The target is the ferric uptake regulation protein from Chloroflexota.

Target sequence: MAHHTAMLADLRHAGHRLTPQREIVLAVICESEGHISAEEILKRVRARYPYLNKSAVYRTLDLLAQLNLVNITDFGEGRALYEMHRDPHHHHLICRKCHKMNEVDERVFTSLEKKLLADYGFVADLDHFAIWGLCRKCSASRRK

Starting binder sequence: PPPDPPYDFSEERLARMLRKAAGFSDASLERMYEILVDIAARHGLSADRLEELYREIRRRKRQ

A model of the two together, with the target as the first chain:
Amino acid sequence: MAHHTAMLADLRHAGHRLTPQREIVLAVICESEGHISAEEILKRVRARYPYLNKSAVYRTLDLLAQLNLVNITDFGEGRALYEMHRDPHHHHLICRKCHKMNEVDERVFTSLEKKLLADYGFVADLDHFAIWGLCRKCSASRRK
Amino acid sequence: PPPDPPYDFSEERLARMLRKAAGFSDASLERMYEILVDIAARHGLSADRLEELYREIRRRKRQ
């Protein structure tokens, strides 16, 4: 019985309660337009908590992602952008030349998931997925 | 320019946060709702507006 209670308290802490600093991190992400970097999050949170360090922000972002409240788009080399979780999952097209990001209609990836299952028996997990390529503008420049 | 805006929670701010979560999965939406209700309680704010909004979001998703 005591072990059961401690386990439930741990789940509640992880899933239900946020410290005041973590509440503000969540609010900053909710109030951003689309994607936001950890550096920008830190800047906005420091308006209330001037001494909050970057590692505390990263720990909070990891928790929010674990709770499926935030999605991460990783550019490599420690560069990541954060956004509110969405269902259906949204996928991004990223131009490797100009880095413009576009969201893709979920129906594109629903078709991909169905075909992977039908043709390969594979249940795809397309969460946190980005597609790198060239945008229309940068692709046109390459042809010329 | 005015001083840095206070980062405070109001009923209006919490409602905006829940509205931004309208695209969540059902499980993530419920988790977000519970977090926002807990914030409201700890800040002495009513959760009535959050409950009304949560019901509206859930109703729209039943399409």

Every structure and binding outcome described here was computed, not measured.

The first step was Pro6→Glu + Gly23→Trp + Met32→Leu. Binder Pro6 had grazed target Arg48, Gly23 had lain beside target Arg86 and Asp87, and Met32 had rested on target Leu26 and Leu69. The predicted verdict was a severely impaired binder, and the starting sequence remained the working design. No reliable pose emerged. Tryptophan may have crowded the target loop, or leucine may have fitted less well than flexible methionine.

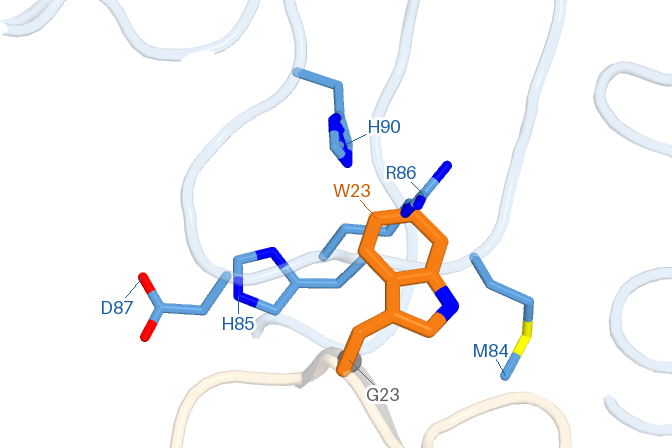
Gly23→Trp overlaid on the earlier pose near target His85, Arg86 and Asp87, with the old residue gray, the new one orange and the target's residues blue. Only one of the repeated predictions is pictured each time, with dashes for its possible hydrogen bonds; the text goes by what most predictions agree on, which may be fewer bonds.

Step two was Tyr7→Ile + Lys20→Phe + Gly23→Trp. Binder Tyr7 had lain against target Ile24, Val28 and Arg48, while Lys20 had brushed target Cys30, Ser32 and Met84, and Gly23 the Arg86–Asp87 loop. The edits were predicted to destabilize the complex greatly and were dropped. Again the binder could not be placed with confidence. Trp23, common to both steps, was the natural suspect, though it was never tested alone.

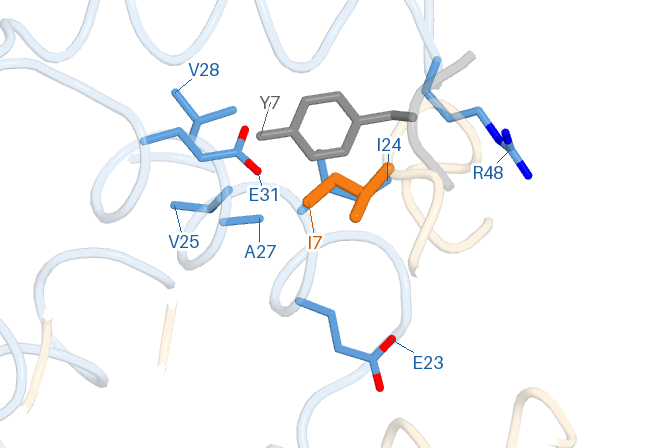
Tyr7→Ile overlaid on the earlier pose, near target Ile24, Val28 and Arg48.

In Asp38→Asn + Ile39→Lys, the binder's aspartate had only skimmed target Arg17, and its isoleucine had leaned on target Glu23. The model said the pair weakened the interface sharply, so neither was kept. There was no trustworthy pose to inspect. Lysine might seem a good partner for glutamate, but position 39 may have needed a nonpolar side chain more than an opposite charge.

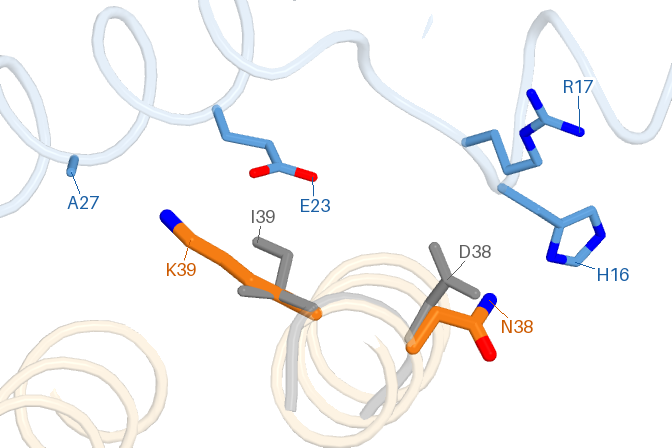
Asp38→Asn + Ile39→Lys overlaid on the earlier pose, near target Arg17 and Glu23.

Phe9→Tyr + Ile39→Arg changed two binder residues that had pressed on target Glu23, with Phe9 also covering target Ala27. The prediction was a much poorer binder, and the working design stood. No dependable pose was found. A second setback with a positive charge at 39 supported a nonpolar preference there, although burying the new hydroxyl at 9 could also have been costly.

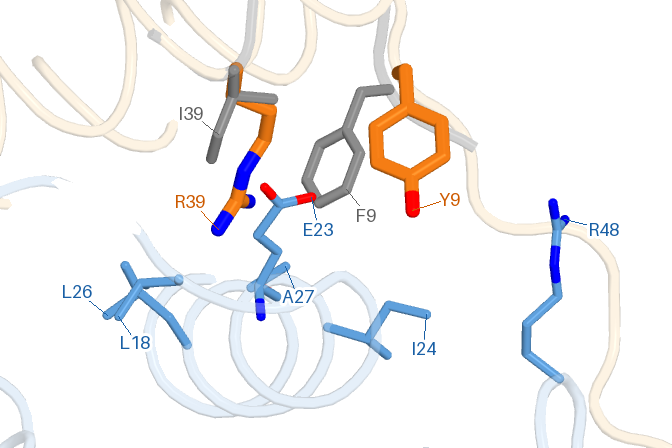
Phe9→Tyr + Ile39→Arg overlaid on the earlier pose, near target Glu23, Ile24 and Ala27.

Step five was the single edit Glu34→Arg, in the binder's second helix, where the glutamate had made only slight contact with target His16. It was predicted to stabilize the complex and became the working design. Arg34 settled against His16, probably because its longer chain and flat guanidinium group offered the ring more surface.

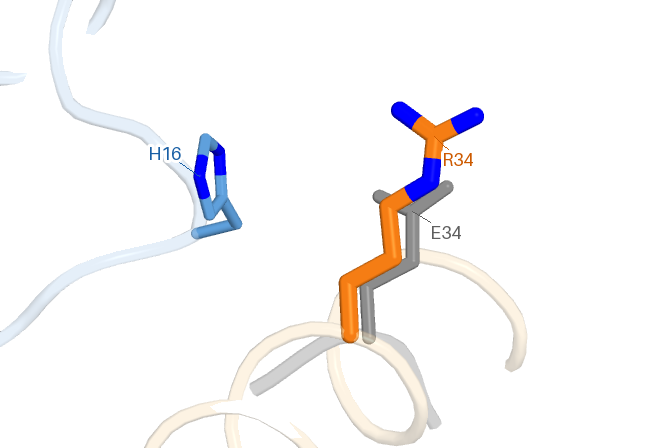
Glu34→Arg beside target His16.

Pro5→Asn + Pro6→Ala altered the binder's N-terminal loop, where Pro5 had no lasting partner and Pro6 had grazed target Arg48. The model left the interface about as strong as before, and the edits were not adopted. Neither new residue engaged the target consistently, suggesting that these prolines contributed little at this stage.

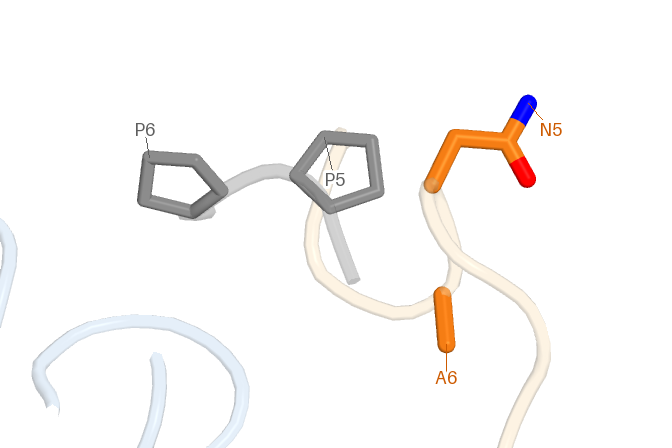
Pro5→Asn + Pro6→Ala with the old binder overlaid on the new pose and no target residue near enough to draw.

Step seven was Lys20→Val + Gly23→Lys + Arg31→Trp. Binder Lys20 and Gly23 had made their light contacts around target Met84 and Asp87, while Arg31 had hydrogen-bonded to the backbone of target Leu67 and lain across Leu67 and Leu69. The computed verdict was an impaired binder, which was set aside.

Val20 met target Met84, Lys23 formed a backbone-to-backbone hydrogen bond with Asp87, and Trp31 reached target Leu8, Leu11, His16 and Leu67. However, the hydrogen bond to Leu67 disappeared, and binder Ser28, Met32 and Ile35 lost their packing on target Asn68, Leu69 and His16, respectively. The bulky ring may have shifted the helix, costing more than it added.

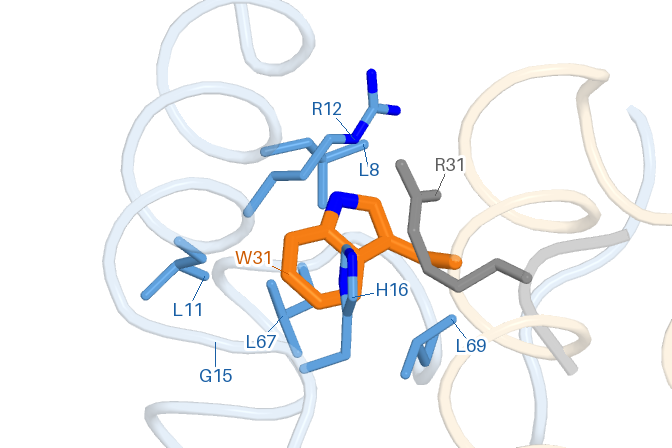
Arg31→Trp among target Leu8, Leu11, His16 and Leu67.

In Lys20→Met + Ser25→Asn, the binder's lysine had brushed target Cys30, Ser32 and Met84, and its serine had skirted target His85 and Asp87. The pair was predicted to destabilize the complex and was discarded. Met20 lay on target Glu33, Asn25 hydrogen-bonded to His85, and binder Pro6 moved onto target Arg48. These added contacts did not explain the decline.

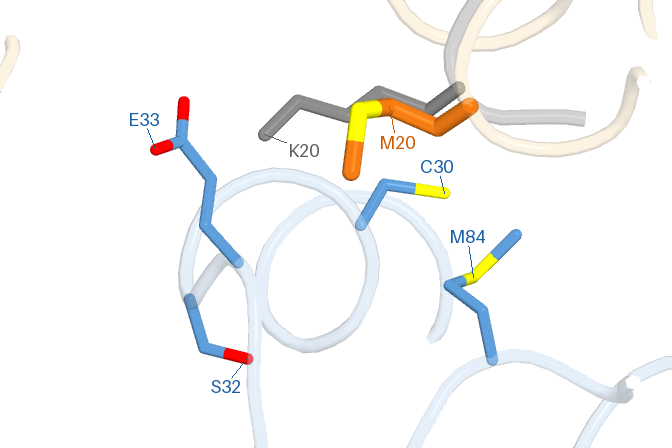
Lys20→Met near target Cys30, Ser32, Glu33 and Met84.

Step nine was Phe24→Leu + Ser25→His + Asp38→Ser. Binder Phe24 had sat against target Leu69, Met84 and His85, with Ser25 at the edge of that patch. In the working design, Asp38 had formed a salt bridge with target Arg17 but had also lain close to the like charge of target Glu23. The model found the interface essentially intact, and the working design was retained.

Leu24 held only His85, His25 grazed target Pro88, and Ser38 brushed target His16 and Arg17. Binder Met17 traded target Leu26 for Glu31, while Lys20 and Arg42 gained packing on target Cys30 and Pro20. Losses may have been offset by these shifts and by relief of the repulsion.

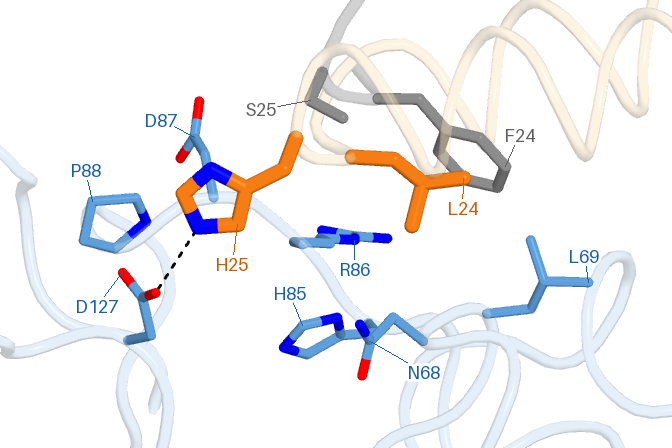
Phe24→Leu + Ser25→His near target Leu69, His85 and Pro88.

Tyr7→Gly + Ile39→Met replaced binder side chains that had rested on target Ile24 and Glu23, respectively. The predicted verdict was an improved binder, and both edits were carried forward. Gly7 scarcely reached Ile24, but binder Pro6 took over that surface, and Met39 stayed against Glu23. A more flexible loop or a more adaptable nonpolar side chain at 39 could have been responsible. Either way, the ring at 7 was dispensable in this setting.

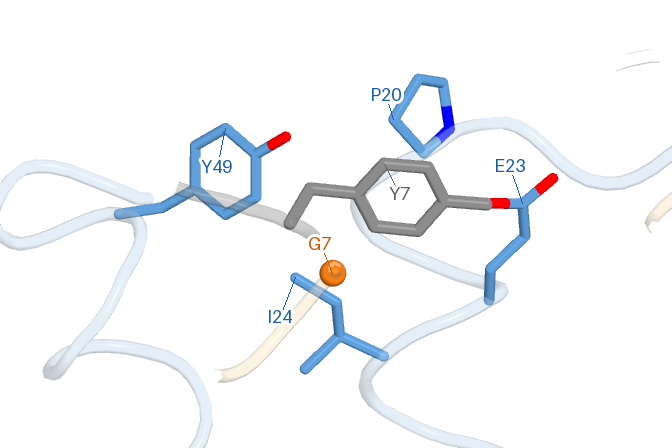
Tyr7→Gly near target Pro20, Ile24 and Tyr49.

Step eleven, His43→Asn, changed a residue in the binder's second helix that had hydrogen-bonded to target Glu23. The edit was predicted to destabilize the complex and was not kept. Asn43 made no persistent contact with the target. Asparagine can donate hydrogen bonds, but it was probably too short to reach the carboxylate.

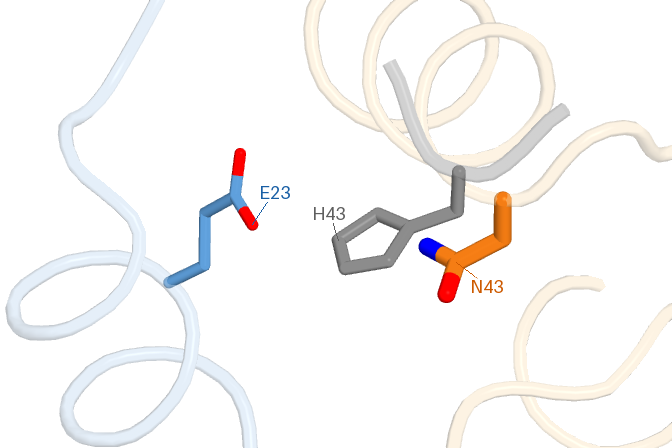
His43→Asn near target Glu23.

Phe9→Leu + Phe24→Tyr + Asp38→Asn came next. Binder Phe9 had covered target Glu23 and Ala27, Phe24 had occupied the patch of target Leu69, Met84 and His85, and Asp38 had leaned on target Arg17. The model said the interface weakened, and the working design stayed.

Tyr24 kept its patch and added a hydrogen bond to the Leu69 backbone, and Asn38 remained on Arg17. Leu9, however, lost steady contact, and binder Arg34 left target His16. Those losses plausibly outweighed the additions, which included binder Pro5 and Pro6 meeting target Ala47 and Arg44.

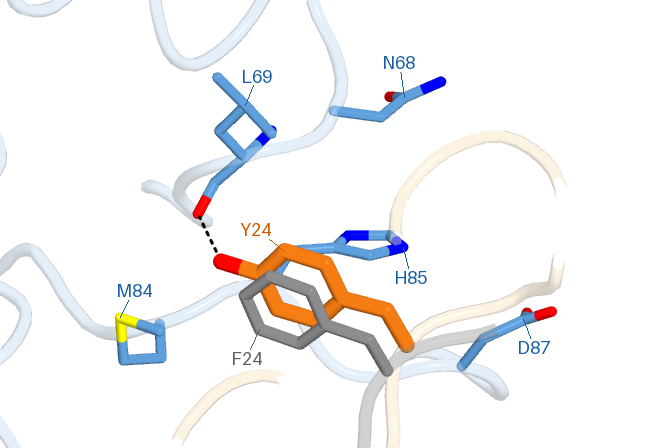
Phe24→Tyr beside target Leu69, Met84 and His85.

Ala27→Glu + Glu51→Arg fell in the binder's second and third helices, at positions with no consistent target contact. The prediction was an equivalent binder, and the edits were not taken up. The new side chains also stayed clear of the target, which probably explained why the changes in charge mattered so little.

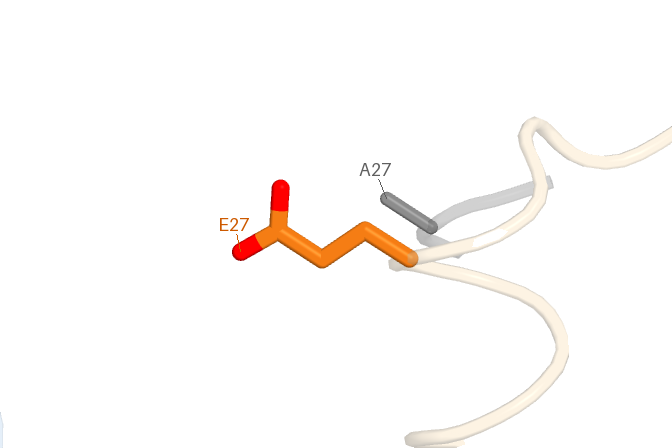
Ala27→Glu, with no target residue near enough to draw.

Step fourteen was Lys20→Glu + Arg31→Ile + His43→Arg. Binder Lys20 had lightly touched target Cys30, Ser32 and Met84, Arg31 had lain on target Leu67 and Leu69 while bonding to the Leu67 backbone, and His43 had bonded to target Glu23. The edits were predicted to destabilize the complex severely and were dropped. No credible pose remained. Isoleucine could not supply arginine's side-chain hydrogen bond, and Glu20 may have been repelled by target Glu33, but the effects could not be separated.

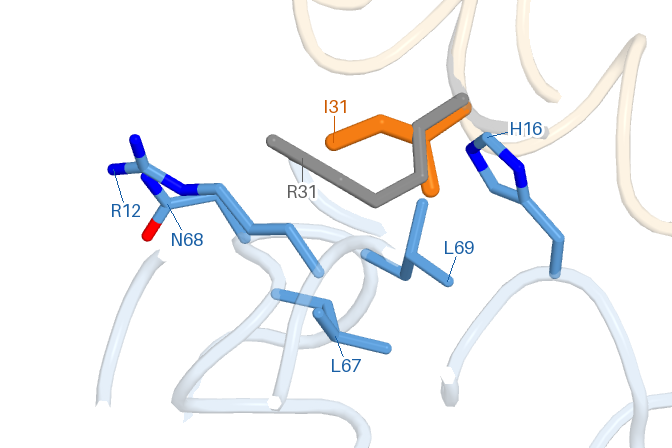
Arg31→Ile overlaid on the earlier pose, near target Leu67, Asn68 and Leu69.

Asp38→Ala + Arg42→Lys + His43→Tyr followed. Binder Asp38 had rested on target Arg17, and His43 had hydrogen-bonded to target Glu23. Arg42 had formed a salt bridge with Glu23 and bonded to the backbone of target Leu18, but had sat near the like charge of Arg17. The model said the interface strengthened, and this became the working design.

Ala38 only grazed target His16. Lys42 kept the salt bridge, giving up both the backbone bond and the closeness to Arg17. Tyr43 hydrogen-bonded to Glu23 and also packed against it, while binder Phe9 gained target Ile24. Fuller enclosure of Glu23 was a plausible reason, though no edit was isolated.

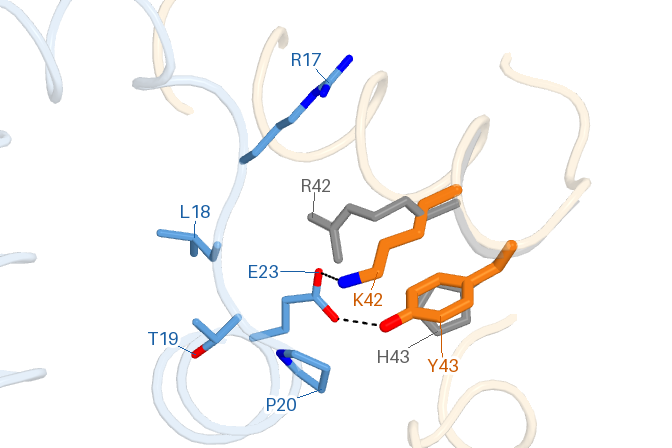
Arg42→Lys + His43→Tyr near target Arg17, Leu18 and Glu23.

In Phe24→Met + Arg34→Ala, the binder's phenylalanine had lain on target Leu69, Met84 and His85, and its arginine on target His16. The computed verdict was a badly impaired binder, and it was rejected. Met24 kept the same partners, whereas Ala34 touched target Leu11 instead of His16, and binder Arg31 slipped off Leu69. Since arginine at 34 had helped on its own and leucine at 24 had been tolerated, losing Arg34 was the likelier cause.

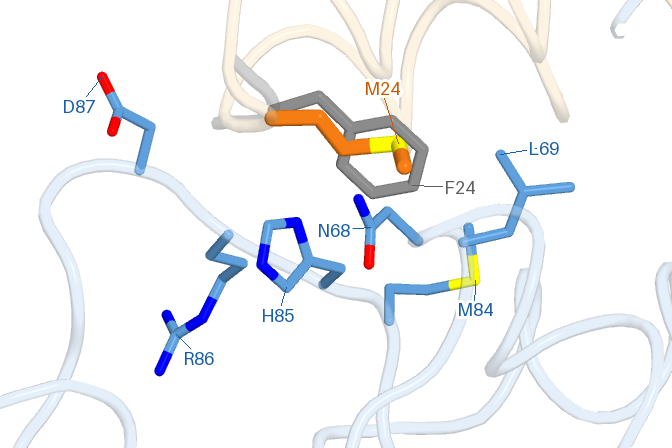
Phe24→Met beside target Leu69, Met84 and His85.

Step seventeen was Asp4→Ser + Lys42→Arg. Binder Asp4 had skimmed target Pro20 and Tyr49, and Lys42 had paired with target Glu23. The complex was predicted to be about as stable as before, so the working design was kept. Ser4 had no regular partner. Arg42 preserved the salt bridge, packed on Pro20 and Glu23 and regained the bond to the target's Leu18 backbone, but again approached target Arg17. Either positive residue appeared to serve.

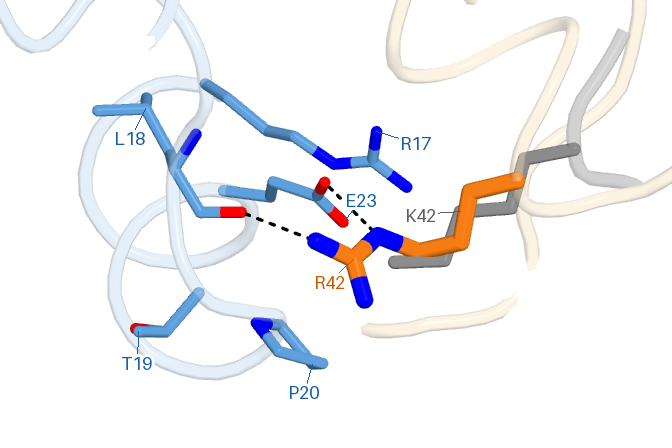
Lys42→Arg near target Arg17, Leu18, Pro20 and Glu23.

The best design overall was the one from step fifteen, carrying Tyr7→Gly + Glu34→Arg + Asp38→Ala + Ile39→Met + Arg42→Lys + His43→Tyr. It was predicted to bind far better than the starting design, with a confidently modelled interface.

Final binder sequence: PPPDPPGDFSEERLARMLRKAAGFSDASLERMYRILVAMAAKYGLSADRLEELYREIRRRKRQ

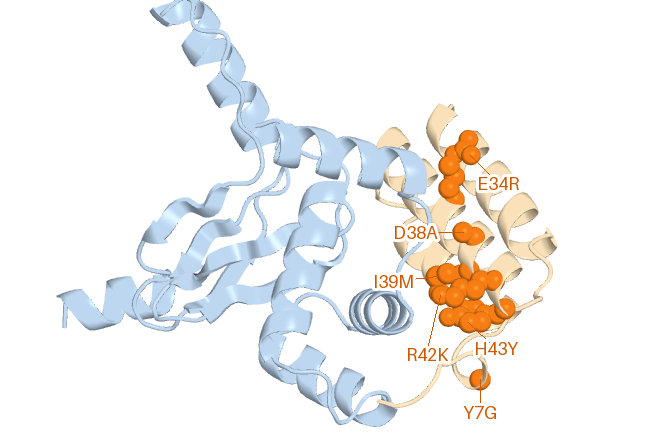
The final complex, with the target pale blue, the binder pale orange and the side chains that differ from the start shown as orange spheres.

The predictions favored a binder that surrounded target Glu23 with complementary side chains: phenylalanine at 9, a nonpolar residue at 39, lysine or arginine at 42, and a hydrogen-bond donor with enough reach, such as tyrosine, at 43. Along the same helix, they favored arginine at 34 against target His16, the only gain traced to a single edit, and arginine at 31 bonding to the target's Leu67 backbone.

Nonpolar packing came from binder Phe24 on target Leu69, Met84 and His85, Met32 on Leu26 and Leu69, Met17 on Leu26, Ala27 and Cys30, and Ile35 on His16 and Leu18. Binder Asp8 and Arg13 formed salt bridges with target Arg48 and Glu31, and Ser28 bonded to the target's Asn68 backbone. Of these binder residues, Asp8, Arg13, Met17, Ser28 and Ile35 were never varied.

The predictions disfavored asparagine at 43 and, in combined edits only, a positive charge at 39, tryptophan at 23, alanine at 34, and replacement of Phe9, Lys20 or Arg31. Binder positions 4, 5, 27 and 51 appeared tolerant. Extra contacts alone were a poor guide, and the favored designs preserved the hold on target Glu23, His16 and Leu67.